Q: What surface does this 66-residue minibinder cover on its target, a four helix bundle protein from a Flavobacteriales bacterium?

Target: MNLPKADGRFQNQDSKEEELSSKKRFENLEVYQTACKFDNLLCSIFTYERSQKDPGLRAQVLNSSGSCQDNIAEGYERGGNAELMNFLRIAKGSIGESRSQVLRAKEREWISQDECDSLIPLAESISKQLGGYLSYLKKSGMKGERYLKEPGPRYGSDIDLLNLES

Starting binder: MTASQELFEDFEYQYRELKARYKRFKAAMNDGNKKRAEALAAIVKNIAKRAAIYLSDIRKALKEEQ

This is the structural model for those sequences.
């Protein structure tokens, strides 16, 4: 989001509030779309044939990328601000794992520098966007406000937040 | 342990993840909660994508082991 808000500042906190409050579906979130792009590119680069040198690395990076996508989606659709923050924090950790695994693959020459350069900026963009969402949500929580309004019919019960605690 | 056996463990992990989410997906469909059902379908689809990748890898590994 690059539109300014009423306070005259273009800040990622204000943009993240508008995106989080105005989007009706998680598929329309920029961060989710970037996470999907990253995962698709990972799958095309980290093929079965390349992973023969370290089969565990392929599973690790595909699982961490999938965790990022899935936690963004689940946090957004659960509706509680505390739950959303917990899921987004897990997603941010997961994309950090993916970035580390990509760098390890490059260091061991399993992927080319060009392939690494195509992946790393996406992982960094995802991490930065998640950090912006988390920063915004934390500030509103410190004021006692709830950031996200429920969409119309909303599932009211929450999952066990102990798995999401930070 | 063989490559196909290791890949099978990766598939089993995704299968368990799919089963856990399927219960919630079925409930959302039965409740008519369209937004929640759509979200869970997207999550289940992503899990299924990973499961399919591991199944394809298992098939390749089995051919190489014969």
């Amino acid at each position: 989001m690059n539109l300014p808000k009423a306070d005259g500042r273009f800040q990622n906190q204000d943009s993240k509030e508008e995106e989080l409050s105005s989007k009706k579906r998680f598929e329309n979130l920029e961060v989710y779309q970037t996470a999907c792009k990253f995962d698709n590119l990972l799958c095309s680069i980290f093929t079965y044939e390349r992973s023969q040198k370290d089969p565990g690395l392929r599973a690790q990076v595909l699982n961490s990328s999938g965790s990022c996508q899935d936690n963004i989606a689940e946090g957004y659709e659960r509706g509680g601000n505390a739950e959303l923050m917990n899921f987004l924090r897990i997603a941010k950790g997961s994309i950090g794992e993916s970035r580390s695994q990509v760098l390890r693959a490059k260091e061991r020459e399993w992927i080319s520098q060009d392939e690494c350069d195509s992946l790393i900026p996406l992982a960094e963009s995802i991490s930065k966007q998640l950090g912006g969402y988390l920063s915004y949500l934390k500030k509103s929580g410190m004021k006692g406000e709830r950031y996200l309004k429920e969409p119309g019919p909303r599932y009211g019960s929450d999952i066990d937040l102990l798995n999401l605690e930070s | 342990m063989t490559a196909s056996q290791e890949l099978f463990e990766d598939f089993e992990y995704q299968y368990r993840e799919l089963k856990a989410r399927y219960k919630r997906f079925k409930a959302a469909m039965n409740d008519g909660n369209k937004k929640r059902a759509e979200a869970l379908a997207a999550i289940v689809k992503n899990i299924a994508k990973r499961a399919a990748i591991y199944l394809s890898d298992i098939r390749k590994a089995l051919k190489e082991e014969q």

A: A largely helical face, running from the target's Arg25 and Phe26, across acidic Asp70, Glu74 and Glu77, past Asn63 to Tyr48. The binder's second helix supplies most of the contacts. All structures and outcomes here are computed, and none has experimental support.

Q: The opening round makes the binder mutation A20S in helix 1, where alanine has no steady target contact. Is it predicted to be at least as good as the start?

A: Yes, it roughly matches it. Serine finds no partner either, and the start remains the working design.

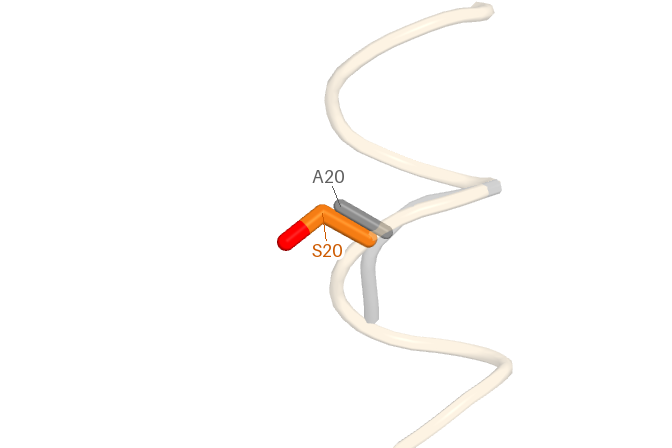
A20S, with no target residue near enough to draw; close-ups show old side chains gray, new ones orange and target residues blue. The close-ups each come from a single predicted structure, whose polar contacts are dashed; only those that persist from model to model count as bonds in the text.

Q: Next is R36Y in helix 2, where arginine grazes the target's Glu77 and Arg78. Would that mature affinity?

A: Yes, predicted affinity improves, and Tyr36 is kept. It packs against the target's Glu74, Glu77 and Arg78 and hydrogen-bonds to Glu74 and Arg78. A neutral ring probably suits this patch of mixed charge better than another cation.

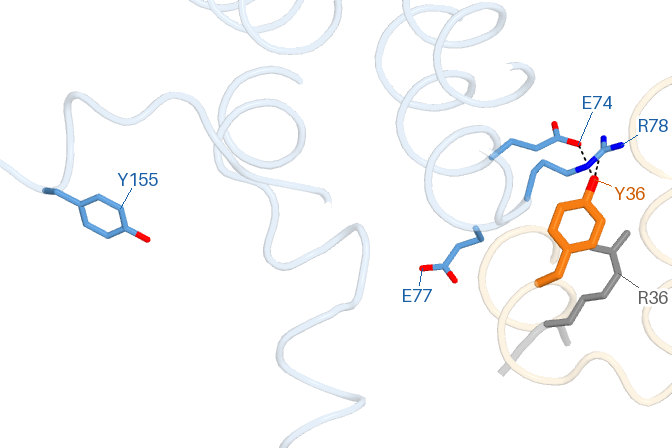
R36Y beside the target's Glu74, Glu77 and Arg78.

Q: In helix 2, Ala39 rests against the target's Phe26 and Glu77, and Leu40 against Glu74. Does A39K/L40M gain affinity?

A: No, the prediction is far worse, with no reliable placement of the binder. Lysine may be too large for alanine's space, but the mutations are not tested separately.

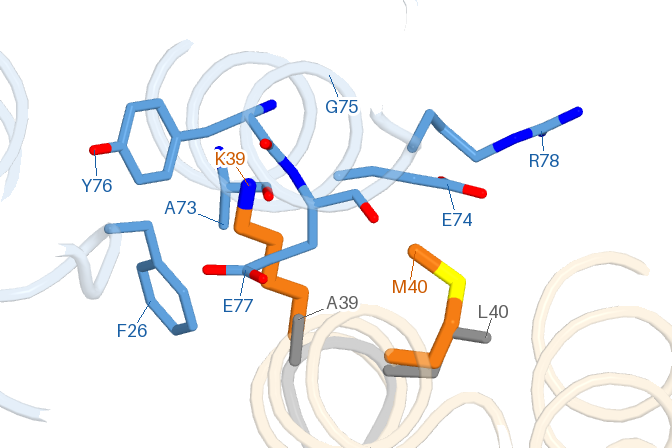
A39K/L40M laid onto the earlier pose, near the target's Phe26, Glu74 and Glu77.

Q: Glu38 in helix 2 forms a salt bridge with the target's Arg25 but sits near its like-charged Glu27. Does E38Y at least equal the working design?

A: Yes, it is predicted to be about level, and is not adopted. Tyrosine packs on the target's Phe26 and Glu27 and hydrogen-bonds to Glu27, perhaps offsetting the lost salt bridge.

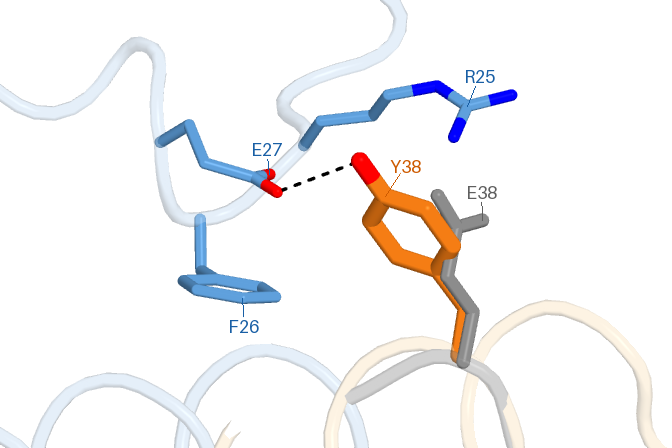
E38Y with the target's Arg25, Phe26 and Glu27, the old binder laid onto the new pose.

Q: Lys49 in helix 2 hydrogen-bonds to the target's Asn40. Would K49I be affinity-maturing?

A: No, the prediction deteriorates sharply and the binding pose becomes uncertain. Isoleucine lacks both the reach and the charged amino group, which likely matter beside the target's Asn40 and Asp39.

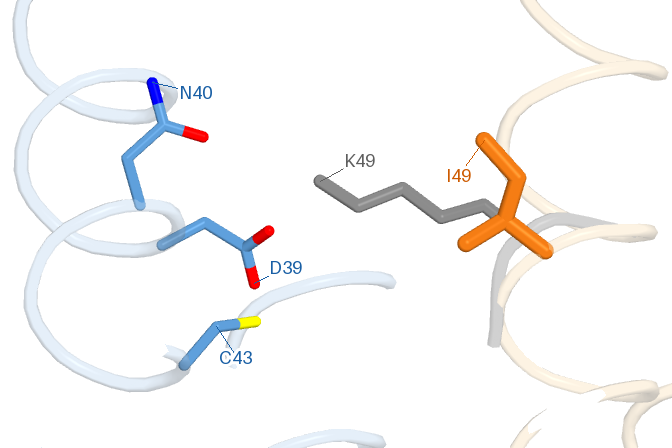
K49I near the target's Asp39, Asn40 and Cys43.

Q: Lys35 in helix 2 only brushes the target's Ser21 and Glu77. Is K35R a gain of affinity?

A: Yes, computed affinity improves, and Arg35 stays. It makes a salt bridge with the target's Glu77 and a hydrogen bond to the backbone of Lys24. Its broad guanidinium group seems able to span both partners.

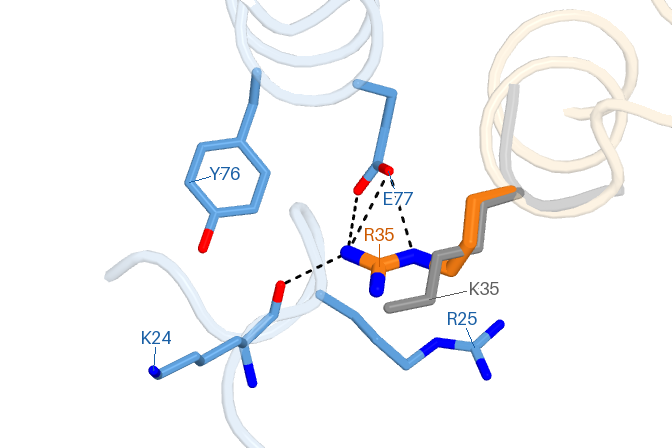
K35R with the target's Lys24 and Glu77, the old binder laid onto the new pose.

Q: Glu38 still pairs with the target's Arg25. Tyr54, also in helix 2, packs on the target's Ala59, Leu62 and Asn63, hydrogen-bonding to Asn63. Does E38A/Y54F hold up against the working design?

A: Yes, the prediction surpasses it, and both mutations carry forward. Ala38 hardly reaches the target's Phe26, and Phe54 retains only Ala59. The binder shifts, losing some packing elsewhere, while its Ala42 meets Phe26 and its Lys49 engages Asp39 and Asn40. That reseating, or relief of repulsion from the target's Glu27, may help, but neither mutation can be credited alone.

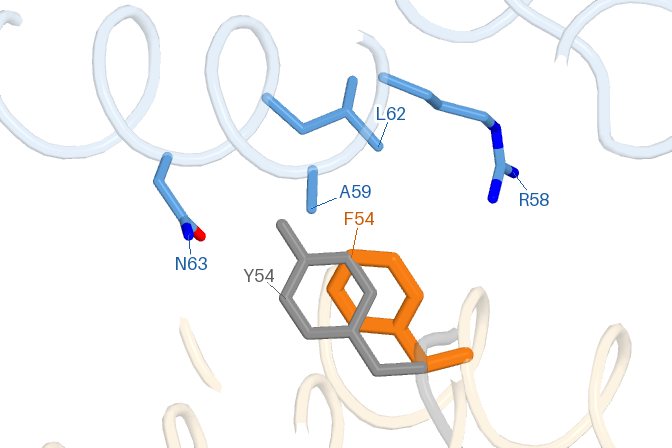
Y54F beside the target's Ala59, Leu62 and Asn63.

Q: Ile43 in helix 2 packs against the target's Asp70, Ala73 and Glu74. Would I43F mature affinity?

A: No, it fares far worse computationally, yielding no dependable pose. The ring is probably too bulky where the helices meet closely.

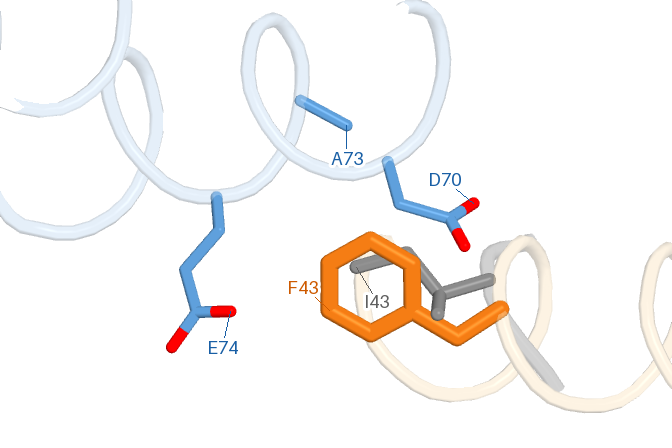
I43F against the target's Asp70, Ala73 and Glu74.

Q: Tyr13 in helix 1 lies against the target's Asn63. Does Y13M gain affinity?

A: No, it reduces predicted affinity. Methionine scarcely touches Asn63, and the binder shifts, gaining packing elsewhere that does not compensate. A flat ring likely covers that amide better than a flexible chain.

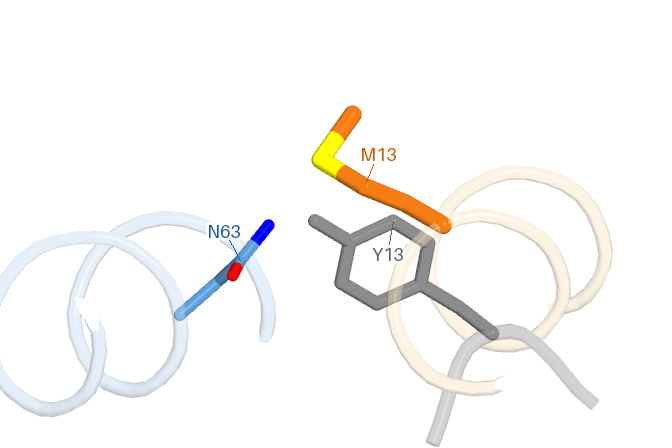
Y13M near the target's Asn63.

Q: A20S returns on the updated binder, with Ala20 still lacking a steady partner. Does it clear the bar?

A: It is predicted to tie. Serine again makes no lasting contact, and alanine stays.

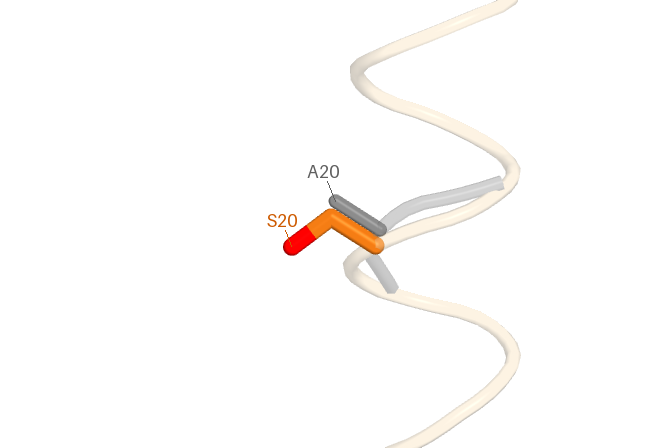
A20S, with no target residue within drawing range.

Q: Ala3 in helix 1 has no steady contact, while Asn46 in helix 2 hydrogen-bonds to the target's Asp70. Is A3K/N46S affinity-maturing?

A: Yes, modelled affinity rises, and this becomes the working design. Lys3 packs on the target's Tyr48, and Ser46 hydrogen-bonds to both Gln69 and Asp70. The pose shifts, and the binder's Ala61 backbone bonds to Tyr48. Longer reach at one site and a compact polar group at the other could both contribute; their shares are unknown.

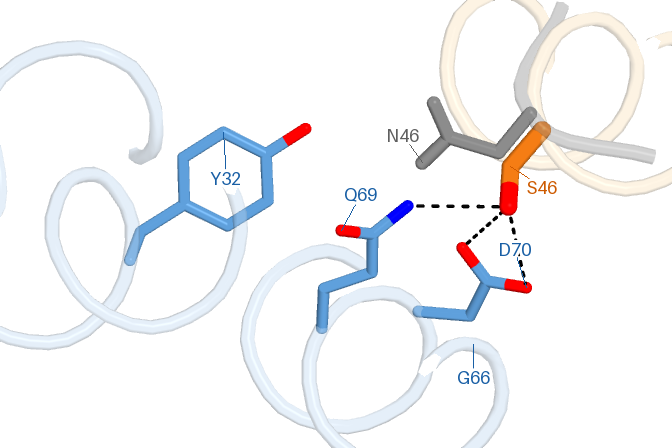
N46S with the target's Gln69 and Asp70.

Q: Ala20 remains without a partner in this pose. Does A20S bring a gain now?

A: No, predicted affinity is essentially unchanged, so it is left out. The binder's Lys3 picks up a hydrogen bond to the target's Gln52, but the serine stays unengaged.

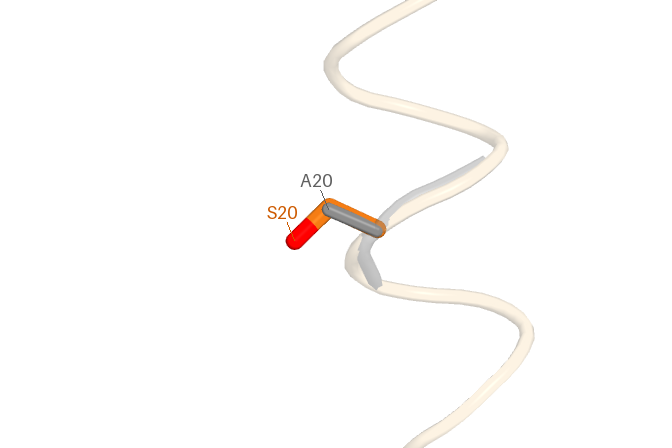
A20S, with no target residue close enough to show.

Q: Arg21 in helix 1 forms a salt bridge with the target's Glu74. Is R21E at least as good as the working design?

A: No, the prediction falls far short and gives no trustworthy pose. Reversing the charge presumably turns attraction into repulsion.

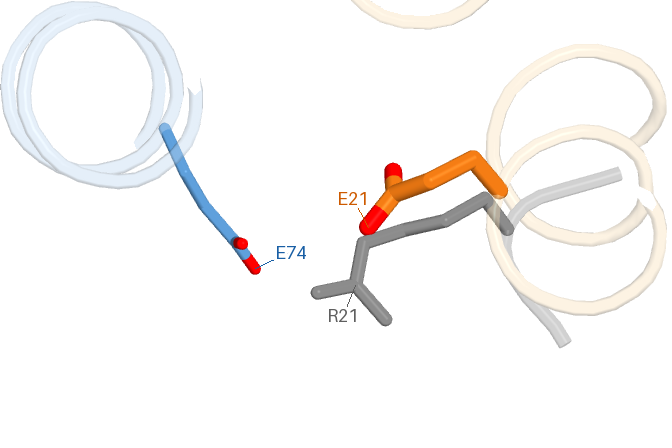
R21E near the target's Glu74.

Q: Y13M/Y15A changes the ring on the target's Asn63 and a helix 1 tyrosine with no steady contact. Would it mature affinity?

A: No, it erodes predicted affinity. Met13 only skims Asn63 and Ala15 has no partner. The loss resembles that of Y13M alone, suggesting the same cause.

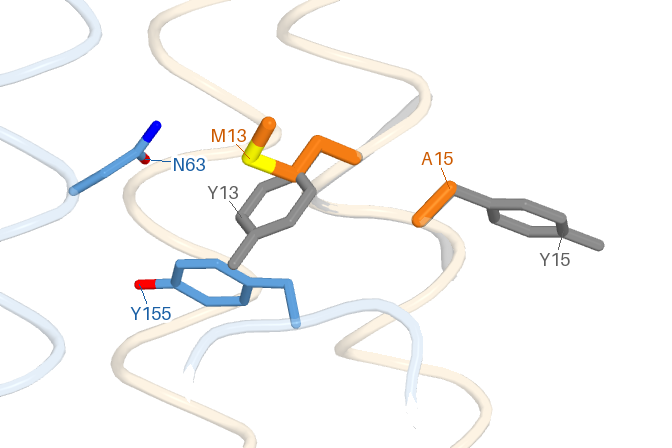
Y13M/Y15A with the target's Asn63 and Tyr155, the old binder laid onto the new pose.

Q: In helix 1, Asp10 packs on the target's Ala59 and Gln14 hydrogen-bonds to its Asn63. Is D10N/Q14F a gain?

A: No, computed affinity drops steeply. Asn10 keeps Ala59, but Phe14 cannot make the hydrogen bond and barely reaches Asn63. The binder's Tyr13 also loses Asn63, and its Ala42 loses Phe26. Disruption around Asn63 is a plausible cause, though D10N may share the blame.

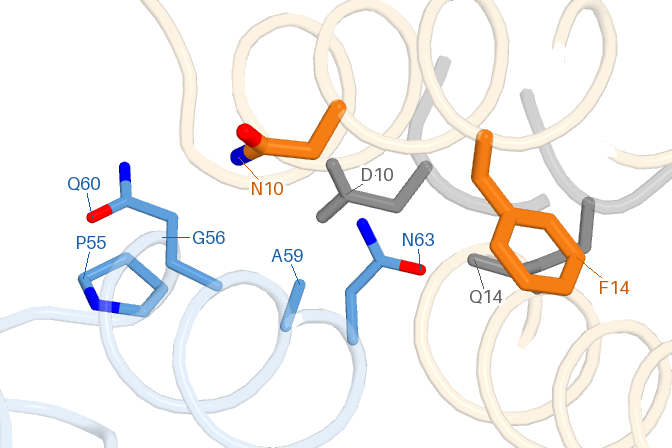
D10N/Q14F near the target's Pro55, Ala59 and Asn63.

Q: Y13M/E17A replaces the ring on the target's Asn63 along with a helix 1 glutamate that has no steady partner. Does it reach the working design's level?

A: No, it is predicted to be far below it. Met13 again has little hold on Asn63, and Ala17 makes no lasting contact. The contacts do not explain why the loss exceeds that of Y13M alone.

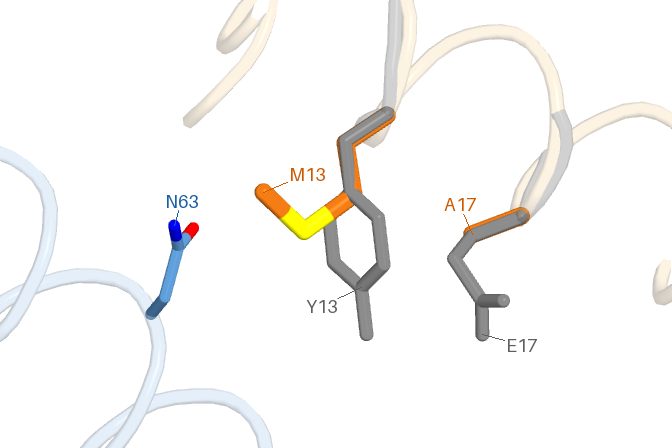
Y13M/E17A near the target's Asn63, the old binder laid onto the new pose.

Q: L7A/E17A trims that same glutamate and a helix 1 leucine that grazes the target's Tyr48. Is it affinity-maturing?

A: No, predicted affinity stays about flat, and the pair is not kept. Ala7 has no steady contact, Ala17 brushes the target's Leu161, and the binder's Lys3 and Ala61 lose Tyr48. Those contacts appear dispensable here, and E17A is not always harmful.

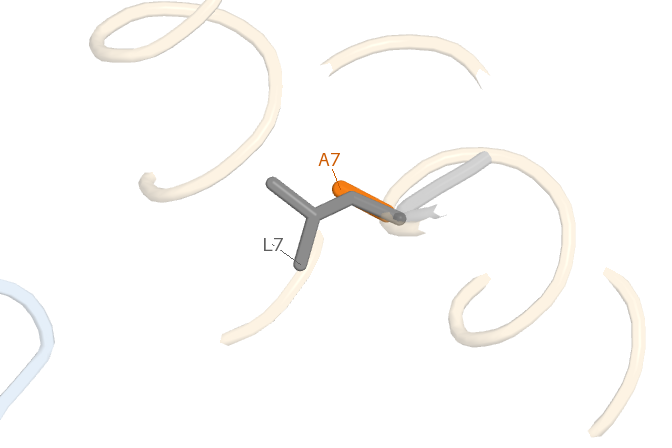
L7A/E17A, the old binder laid onto the new pose, with no target residue near enough to draw.

Q: Which design comes out best overall?

A: The one carrying A3K/K35R/R36Y/E38A/N46S/Y54F. Its predicted interface is confident and far better than the start's.

Final binder: MTKSQELFEDFEYQYRELKARYKRFKAAMNDGNKRYAAALAAIVKSIAKRAAIFLSDIRKALKEEQ

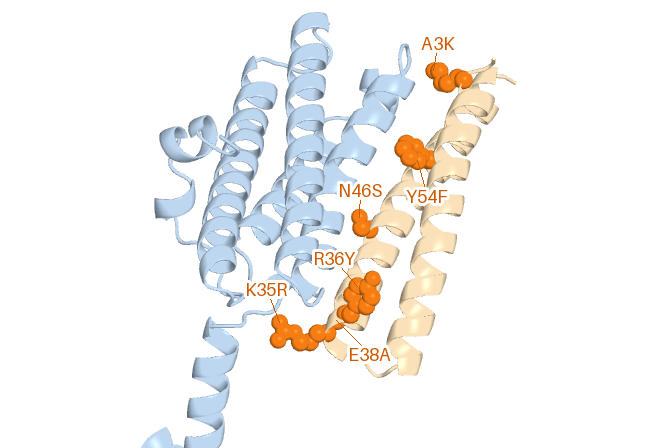
The final complex, with the target pale blue, the binder pale orange and side chains that differ from the start as orange spheres.

Q: What does this target want from a binder?

A: Around the target's Glu74 and Glu77, the predictions favor arginines at binder positions 21 and 35 and tyrosine at 36. Close packing nearby appears to suit small Ala39 and aliphatic Ile43. They also favor Lys49 facing the target's Asp39 and Asn40, and aromatic Tyr13 with hydrogen-bonding Gln14 at its Asn63.

The binder's Lys3 with Ser46, and Ala38 with Phe54, are supported only as pairs. Its Arg50, Asp57 and Lys60 form salt bridges with the target's Asp70, Arg58 and Glu49, but are untested. Position 20 takes alanine or serine equally well.

The predictions argue against an acid at binder position 21, a ring at 43, a hydrophobic replacement at 49 and methionine at 13, as well as the combinations A39K/L40M and D10N/Q14F.